User: The target is an HTH hxlR-type domain-containing protein from Spiroplasma.

Target sequence: MKKMLEWCEINTKTCCALVCNCDFNCCDEDITTINNFINIIKQKWAIKIINVLNKQQTGFNELHNILKDCTKKVVTKFLNNLVAQNVVEKLVVVKNNVHYSEYNLTQVGSELVNLLFNIKKFSCDYLNK

Starting minibinder: QNLFEELMEILYEDREEKYRKAKRLAKRLRRILKEKGGKLSKEGKKIIKIMLFTAIAIMKDVENS

Folding the sequences together gives this model.
């Protein structure tokens, strides 16, 4: 009950106060879509992982090396989350009879990159004052 | 400077600073909607709401951890 009440207070107050003055109908489908997006981007390393994979298909060890302050366990956790969210796909590559995990963006992940760019651009162009 | 980058940088703060910064940023975003809402496009309002809801979700995650 306390967690459900807190969720209702935060989301209902914010949604109803801001959205109902503008567009209360986004409390239906738009809230679900916004929550899915928020759940992806609020993950501490998600945007860094997505930006690396937007450039090239990248192996686990290289990703771990790029994320310097992450343990392998933490990198695995966020990669698994992004795979479960259909943002990232995991591939098995064999090199010299050794199996490696490599990662790539899905189509959804590529669309997410475009949305993130638009948000960053809007914030830069219209919110810096 | 860039409010979206500021929001994303909050994710790297420790628990107490993360909550404090997220709360401050949410207040700023609410104020922007209240003061500039009539001049913003529909897409602009959606973007600010996304950032506001993200800040709120960060606060909620801190409270629940």
């Amino acid at each position: 009950m306390k967690k459900m009440l807190e969720w209702c207070e935060i989301n209902t107050k914010t949604c109803c106060a801001l959205v109902c003055n503008c567009d209360f109908n986004c409390c239906d489908e738009d809230i679900t879509t916004i929550n899915n997006f928020i759940n992806i981007i609020k993950q501490k390393w998600a945007i860094k992982i997505i930006n690396v994979l937007n450039k090239q298909q990248t192996g686990f060890n290289e990703l771990h090396n790029i994320l310097k302050d992450c343990t392998k366990k933490v990198v695995t956790k966020f990669l698994n989350n992004l795979v479960a969210q259909n943002v990232v796909e995991k591939l098995v590559v064999v090199k010299n009879n050794v199996h490696y995990s490599e990662y790539n963006l899905t189509q959804v992940g590529s669309e997410l990159v475009n949305l993130l760019f638009n948000i960053k651009k809007f914030s830069c162009d219209y919110l810096n004052k | 400077q860039n409010l979206f980058e500021e929001l994303m940088e909050i994710l790297y703060e420790d628990r107490e600073e993360k909550y404090r910064k997220a709360k401050r940023l949410a207040k700023r975003l609410r104020r922007i909607l209240k003061e500039k809402g009539g001049k913003l496009s529909k897409e602009g309002k959606k973007i600010i709401k996304i950032m506001l809801f993200t800040a709120i979700a960060i606060m909620k995650d801190v409270e629940n951890s």

The structures and binding effects discussed here all come from prediction, not from laboratory tests.

The first trial puts K46P and K49G into the binder's third helix. What happens?

Advisor: Predicted affinity decreases. K49 lies against the target's L18 and V19, whereas glycine only grazes L18. P46 gains contact with L18, but the binder shifts and its L3 loses a hydrogen bond to target S123. Proline and glycine both tend to destabilize helices, so either could be responsible. The starting design remains the current lead.

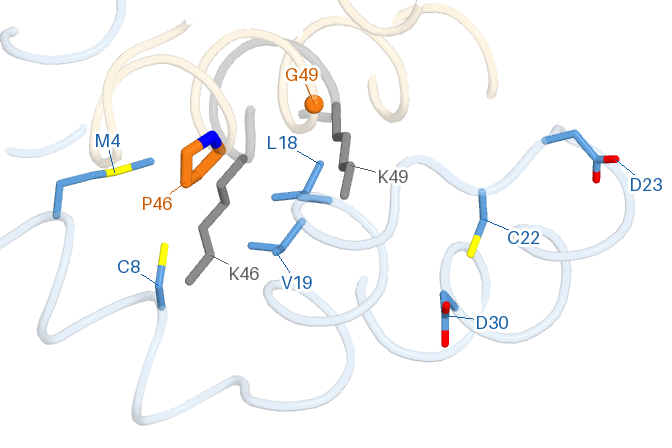
K46P and K49G near target L18 and V19, with old side chains gray, new ones orange and target residues blue. Each close-up shows one of several predicted models, with close polar atoms joined by dashes; the text counts only contacts that most of the models share.

User: What about L11A in the first helix, with G44S in the third?

Advisor: Predicted affinity decreases sharply, and no reliable complex emerges. In the current lead, L11 rests against the target's K42 and K44, while G44 skims its F122. Alanine may remove useful nonpolar surface, or serine may crowd a tight spot.

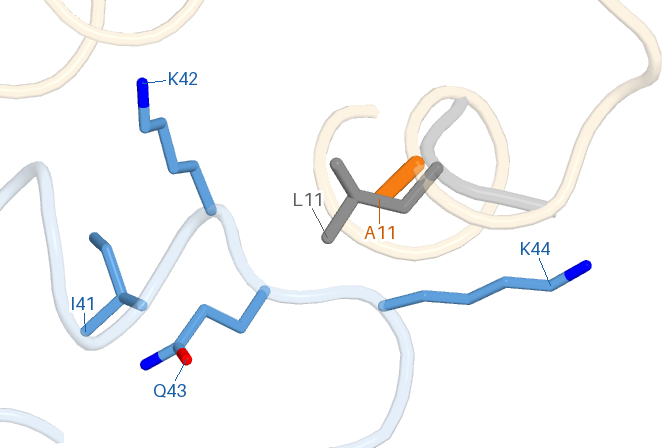
L11A overlaid on the earlier design's pose, beside target I41 through K44.

User: And Q1H at the N-terminus, with M51F in the third helix?

Advisor: There is a large decrease in predicted affinity, with the binder's placement uncertain. Both original residues lightly touch target L127, and Q1 also brushes N128. Such faint contacts explain little, though a rigid ring may fit poorly where flexible M51 sits.

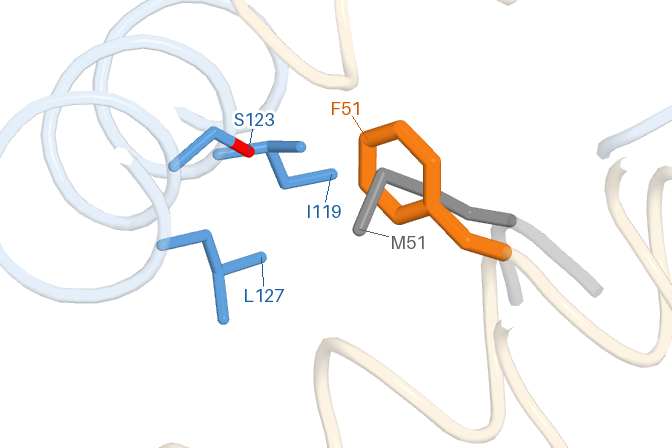
M51F with target I119, S123 and L127.

User: How do N2D and F4E, near the N-terminus, fare?

Advisor: Predicted affinity decreases steeply, leaving no trustworthy binding mode. N2 hydrogen-bonds to the target's S123 and K120 backbone, and F4 covers its L116, I119 and K120. Putting a charge on that largely hydrophobic patch is probably costly, although N2D may contribute too.

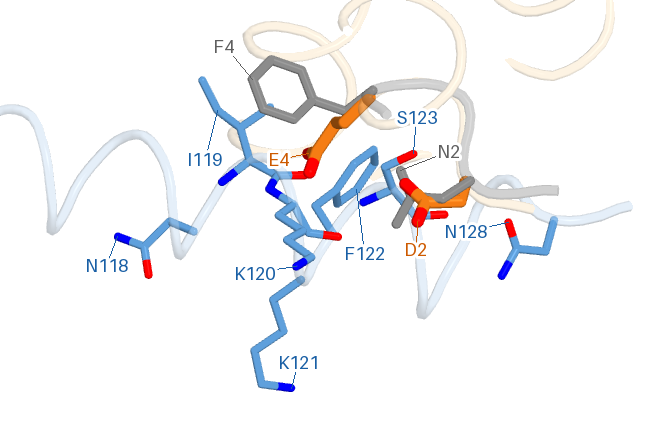
F4E and N2D overlaid on the earlier design's pose, near target I119, K120 and S123.

User: Next are I48V and K60E, both in the third helix.

Advisor: Predicted affinity increases, making this the current lead. I48 contacts target F122 and L127, while the smaller valine keeps only L127. K60 has no lasting partner, and glutamate just brushes target W7. These contacts don't explain the gain, though the charge reversal might suit a lysine-rich target.

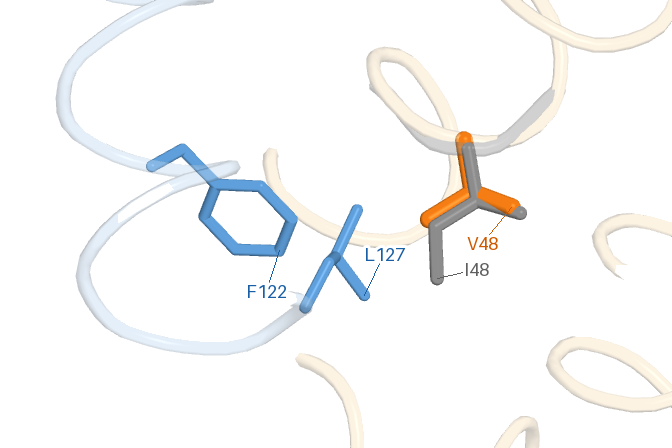
I48V beside target F122 and L127.

User: What do L11Y and the third-helix mutation D61S do?

Advisor: They bring a large decrease in predicted affinity, and the complex cannot be modelled reliably. Both original residues engage target K42, L11 through packing and D61 also through a salt bridge. Serine cannot supply that charge and tyrosine is bulkier than leucine, so the pair may undermine the same site from two sides.

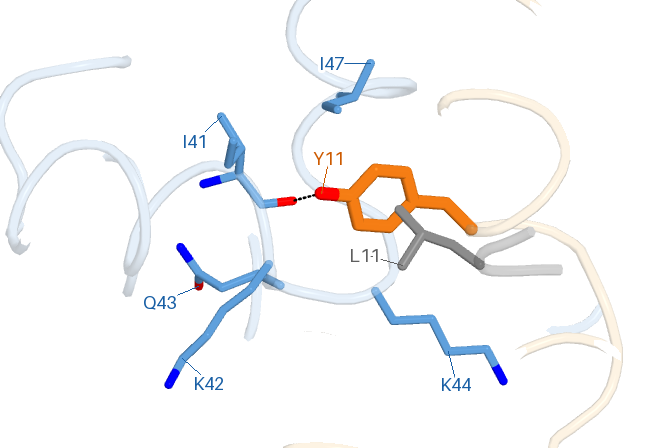
L11Y among target I41, K42, K44 and I47.

User: What about Y12D in the first helix and F53Y in the third?

Advisor: Predicted affinity decreases. Y12 lies against the target's K44 and W45 and hydrogen-bonds to the K44 backbone; aspartate trades this for salt bridges to K44 and K48. F53 contacts target M4 and I38, but tyrosine barely reaches I38. Binder M8 also loses target I47. The new charge pairs apparently fail to repay the lost packing.

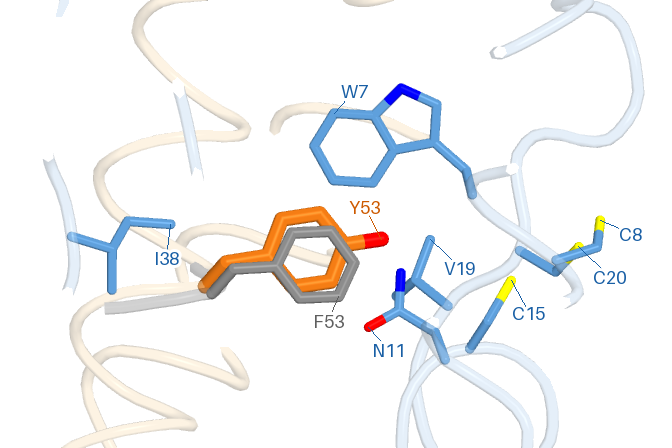
F53Y with target W7, C8, C15 and I38.

User: Suppose N2P goes in with the third-helix mutation K45R.

Advisor: This time predicted affinity increases, and the variant becomes the current lead. Proline gives up N2's hydrogen bonds and nestles against target S123 and C124. Binder L3 gains a backbone hydrogen bond with target L127, and E60 meets target K3, while E5 loosens from target K120. Neither residue at 45 holds a target contact. Proline may preorganize the terminus, but arginine could help indirectly.

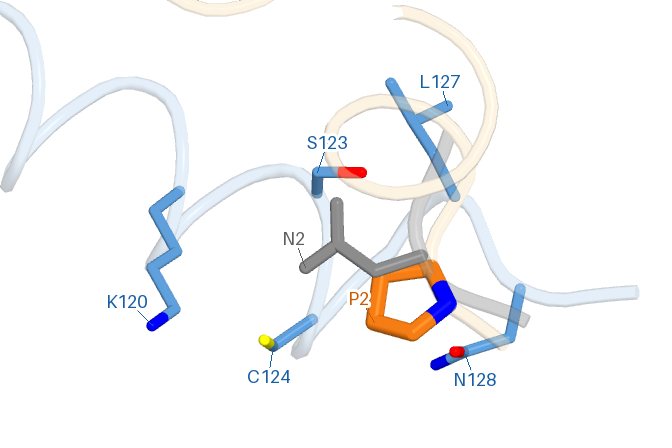
N2P near target S123, C124 and L127.

User: How about L3P and E5D in the first helix, L40F in a loop and K46M in the third helix?

Advisor: Together they increase predicted affinity and give the new current lead. P3 keeps L3's contact with target L127 but loses its backbone hydrogen bonds. D5 forms a salt bridge to target K120, which E5 hardly reaches. F40 covers target F122 and L127, where leucine only skims F122. M46, unlike lysine, brushes target M4, L5 and I34.

The binder also shifts: R28 hydrogen-bonds to the target's L127 backbone, M51 moves from L127 to S123, and L11 lets go of target K44. Better packing and charge pairing plausibly help, but no single mutation can take the credit.

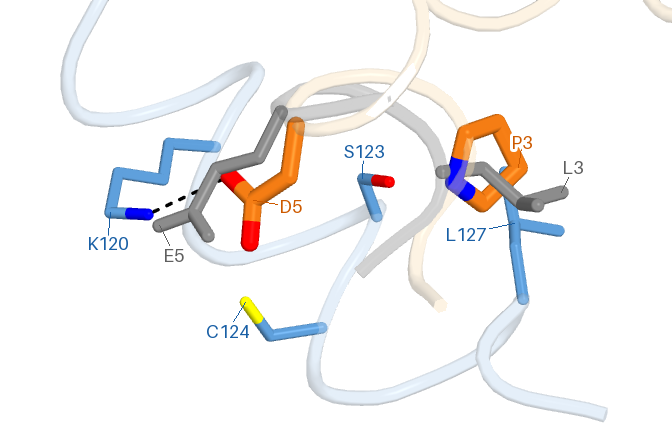
L3P and E5D with target K120, S123 and L127.

User: What follows from I47A and I56L in the third helix?

Advisor: Predicted affinity is essentially unchanged, so the current lead stays. Alanine still contacts target I119 and F122, as isoleucine does, and L56 reaches target W7 where I56 has no regular partner. Either position 47 tolerates a small side chain or the two effects offset each other.

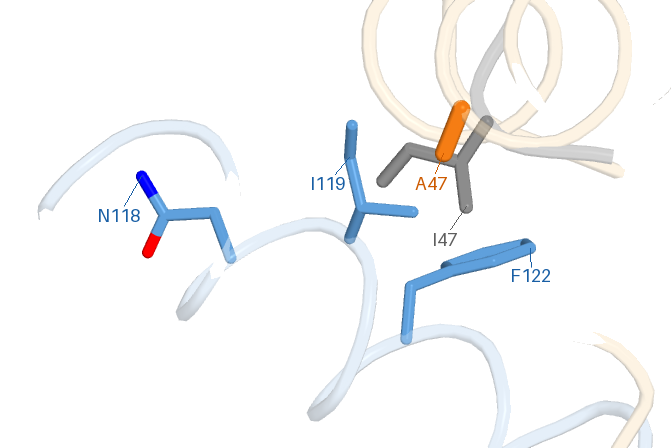
I47A beside target N118, I119 and F122.

User: And F4Y with F40I?

Advisor: Predicted affinity holds about level, and neither is carried forward. Y4 keeps F4's contacts with target I119 and K120 and its backbone hydrogen bond to S123, but loses L116. I40 retains target F122 without L127. Both positions seem to accept substitutes that preserve a sizeable nonpolar surface.

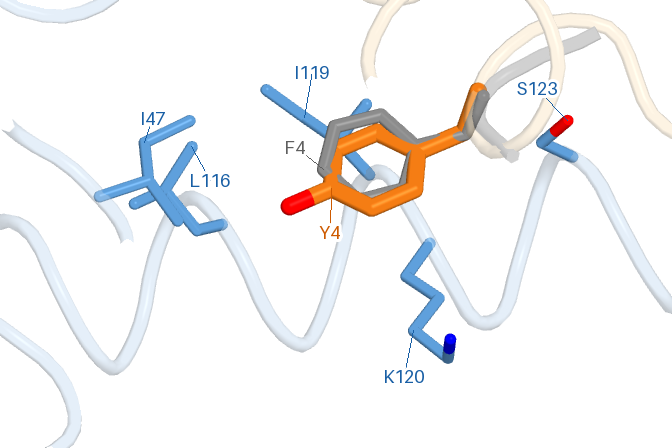
F4Y among target L116, I119, K120 and S123.

User: What if L11K accompanies Y12D?

Advisor: The pair decreases predicted affinity. K11 keeps leucine's contact with target K42, adds K44 and hydrogen-bonds to the I41 backbone. D12 forms a salt bridge with target K44 but gives up tyrosine's hydrogen bond and W45 contact. The binder moves, separating its M8 from target I47 and its V48 from L127. Both Y12D variants lose that M8 contact, suggesting the ring helps seat the first helix.

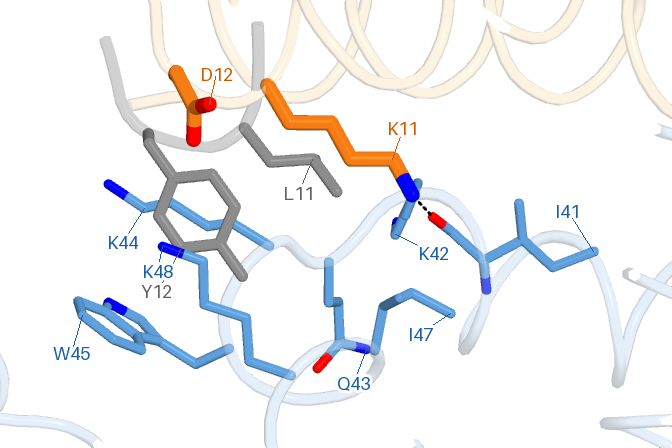
L11K and Y12D near target I41, K42, K44 and W45.

User: What about L33F in the second helix, with M51T?

Advisor: Predicted affinity decreases. F33 finds target F24, where leucine has no stable partner, and binder Q1 gains a hydrogen bond to target N128. However, M51 lies against target I119 and S123, while threonine scarcely touches I119. The shorter, polar side chain probably leaves this patch underfilled.

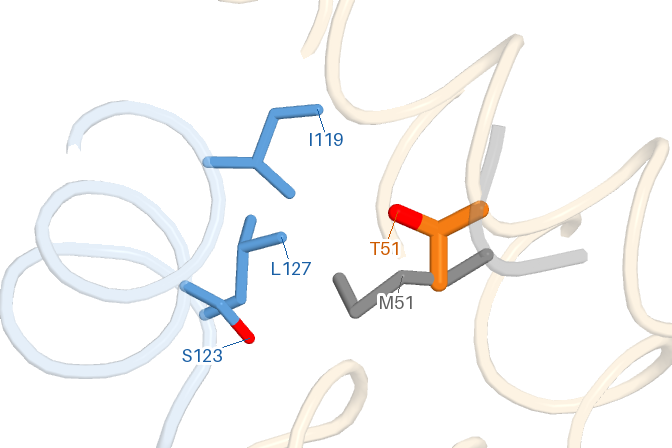
M51T with target I119, S123 and L127.

User: Take R28Q in the second helix, with K42Y, V48R and F53H in the third.

Advisor: The decrease in predicted affinity is large, and no dependable arrangement appears. In the current lead, R28 hydrogen-bonds to the target's L127 backbone, V48 touches L127, F53 grazes target I38, and binder K42 has no consistent contact. A long, charged arginine beside L127 is a plausible problem, but the other mutations could matter as much.

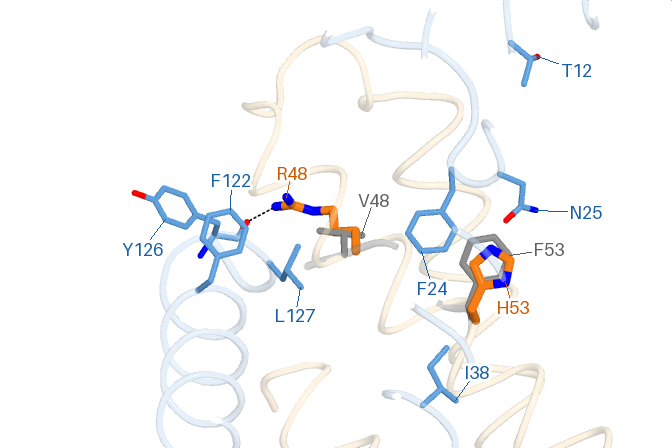
V48R and F53H with target I38, F122, Y126 and L127.

User: How does the combination of Q1F, I32K, L33M and M46I do?

Advisor: Predicted affinity decreases. F1 gains a backbone hydrogen bond to target N128, which Q1 only brushes. In the second helix, K32 keeps isoleucine's L127 contact and hydrogen-bonds to the target's K129 backbone, while M33 newly meets target L18. Meanwhile I46 loses methionine's light contacts with target M4, L5 and I34, and P2 leaves target S123. The contacts point to no clear cause.

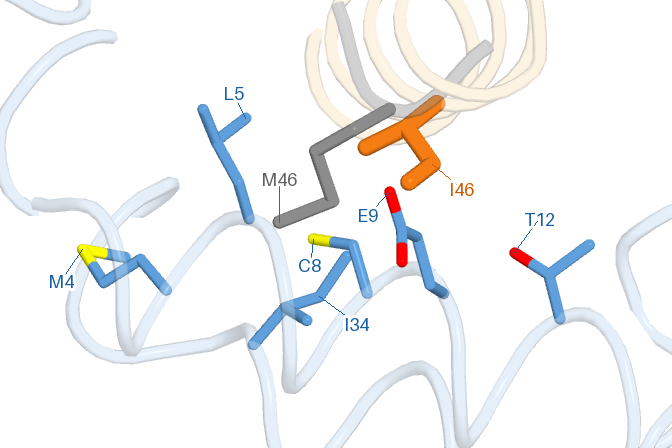
M46I near target M4, L5 and I34.

User: And L11W, R28W, G44V and M46Y together?

Advisor: Predicted affinity decreases greatly, with no credible docking. The original residues all touch the target: L11 at K42, R28 at the L127 backbone, G44 lightly at F122, and M46 lightly at M4, L5 and I34. Every replacement adds bulk, so crowding is a reasonable guess.

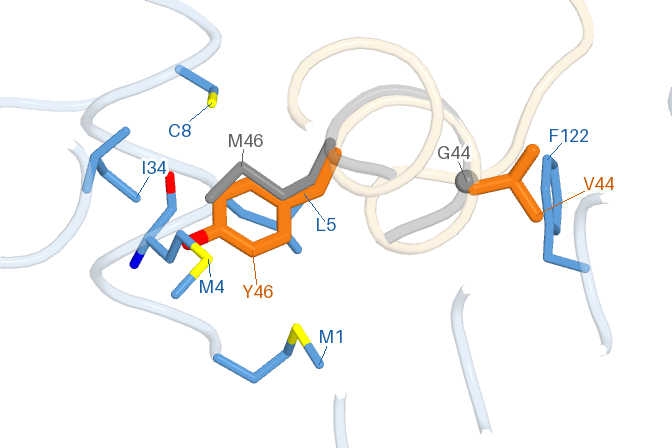
M46Y and G44V overlaid on the earlier design's pose, near target M4, L5, I34 and F122.

User: Which design is best overall, and what does this target want?

Advisor: The best carries N2P, L3P, E5D, L40F, K45R, K46M, I48V and K60E. Its predicted affinity increases greatly over the start, and its interface is modelled with confidence.

Final sequence: QPPFDELMEILYEDREEKYRKAKRLAKRLRRILKEKGGKFSKEGRMIVKIMLFTAIAIMEDVENS

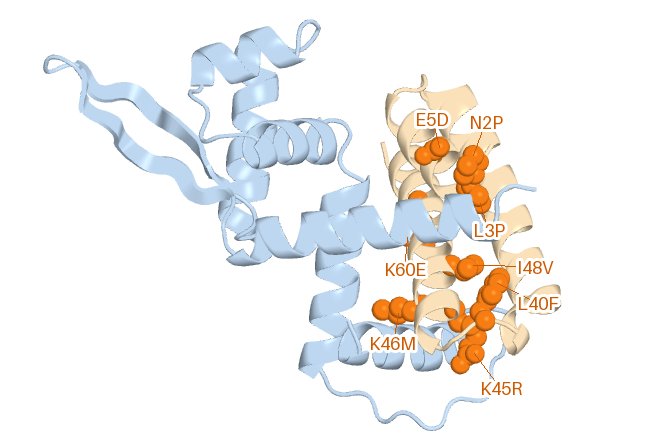
The final complex, with the target pale blue, the binder pale orange and side chains differing from the start as orange spheres.

The predictions favor nonpolar coverage of the target's L116, I119, F122 and L127. The binder supplies an aromatic ring at 4, hydrophobic residues at 32, 40, 47 and 48, and methionine at 51. Prolines at 2 and 3 fit near target S123 and L127, and binder R28 hydrogen-bonds to the L127 backbone.

At the target's I41 to I47 stretch, they favor binder M8, L11, Y12 and T54, with I50 covering target F37 nearby. Acidic D5 and D61 pair with target K120 and K42.

They disfavor variants that swap the rings at 4 or 12 for acids, replace L11, G44 or M51, or put proline and glycine within the third helix. Because mutations come in groups, these warnings are inferences, but new polar contacts repeatedly fail to make up for lost packing.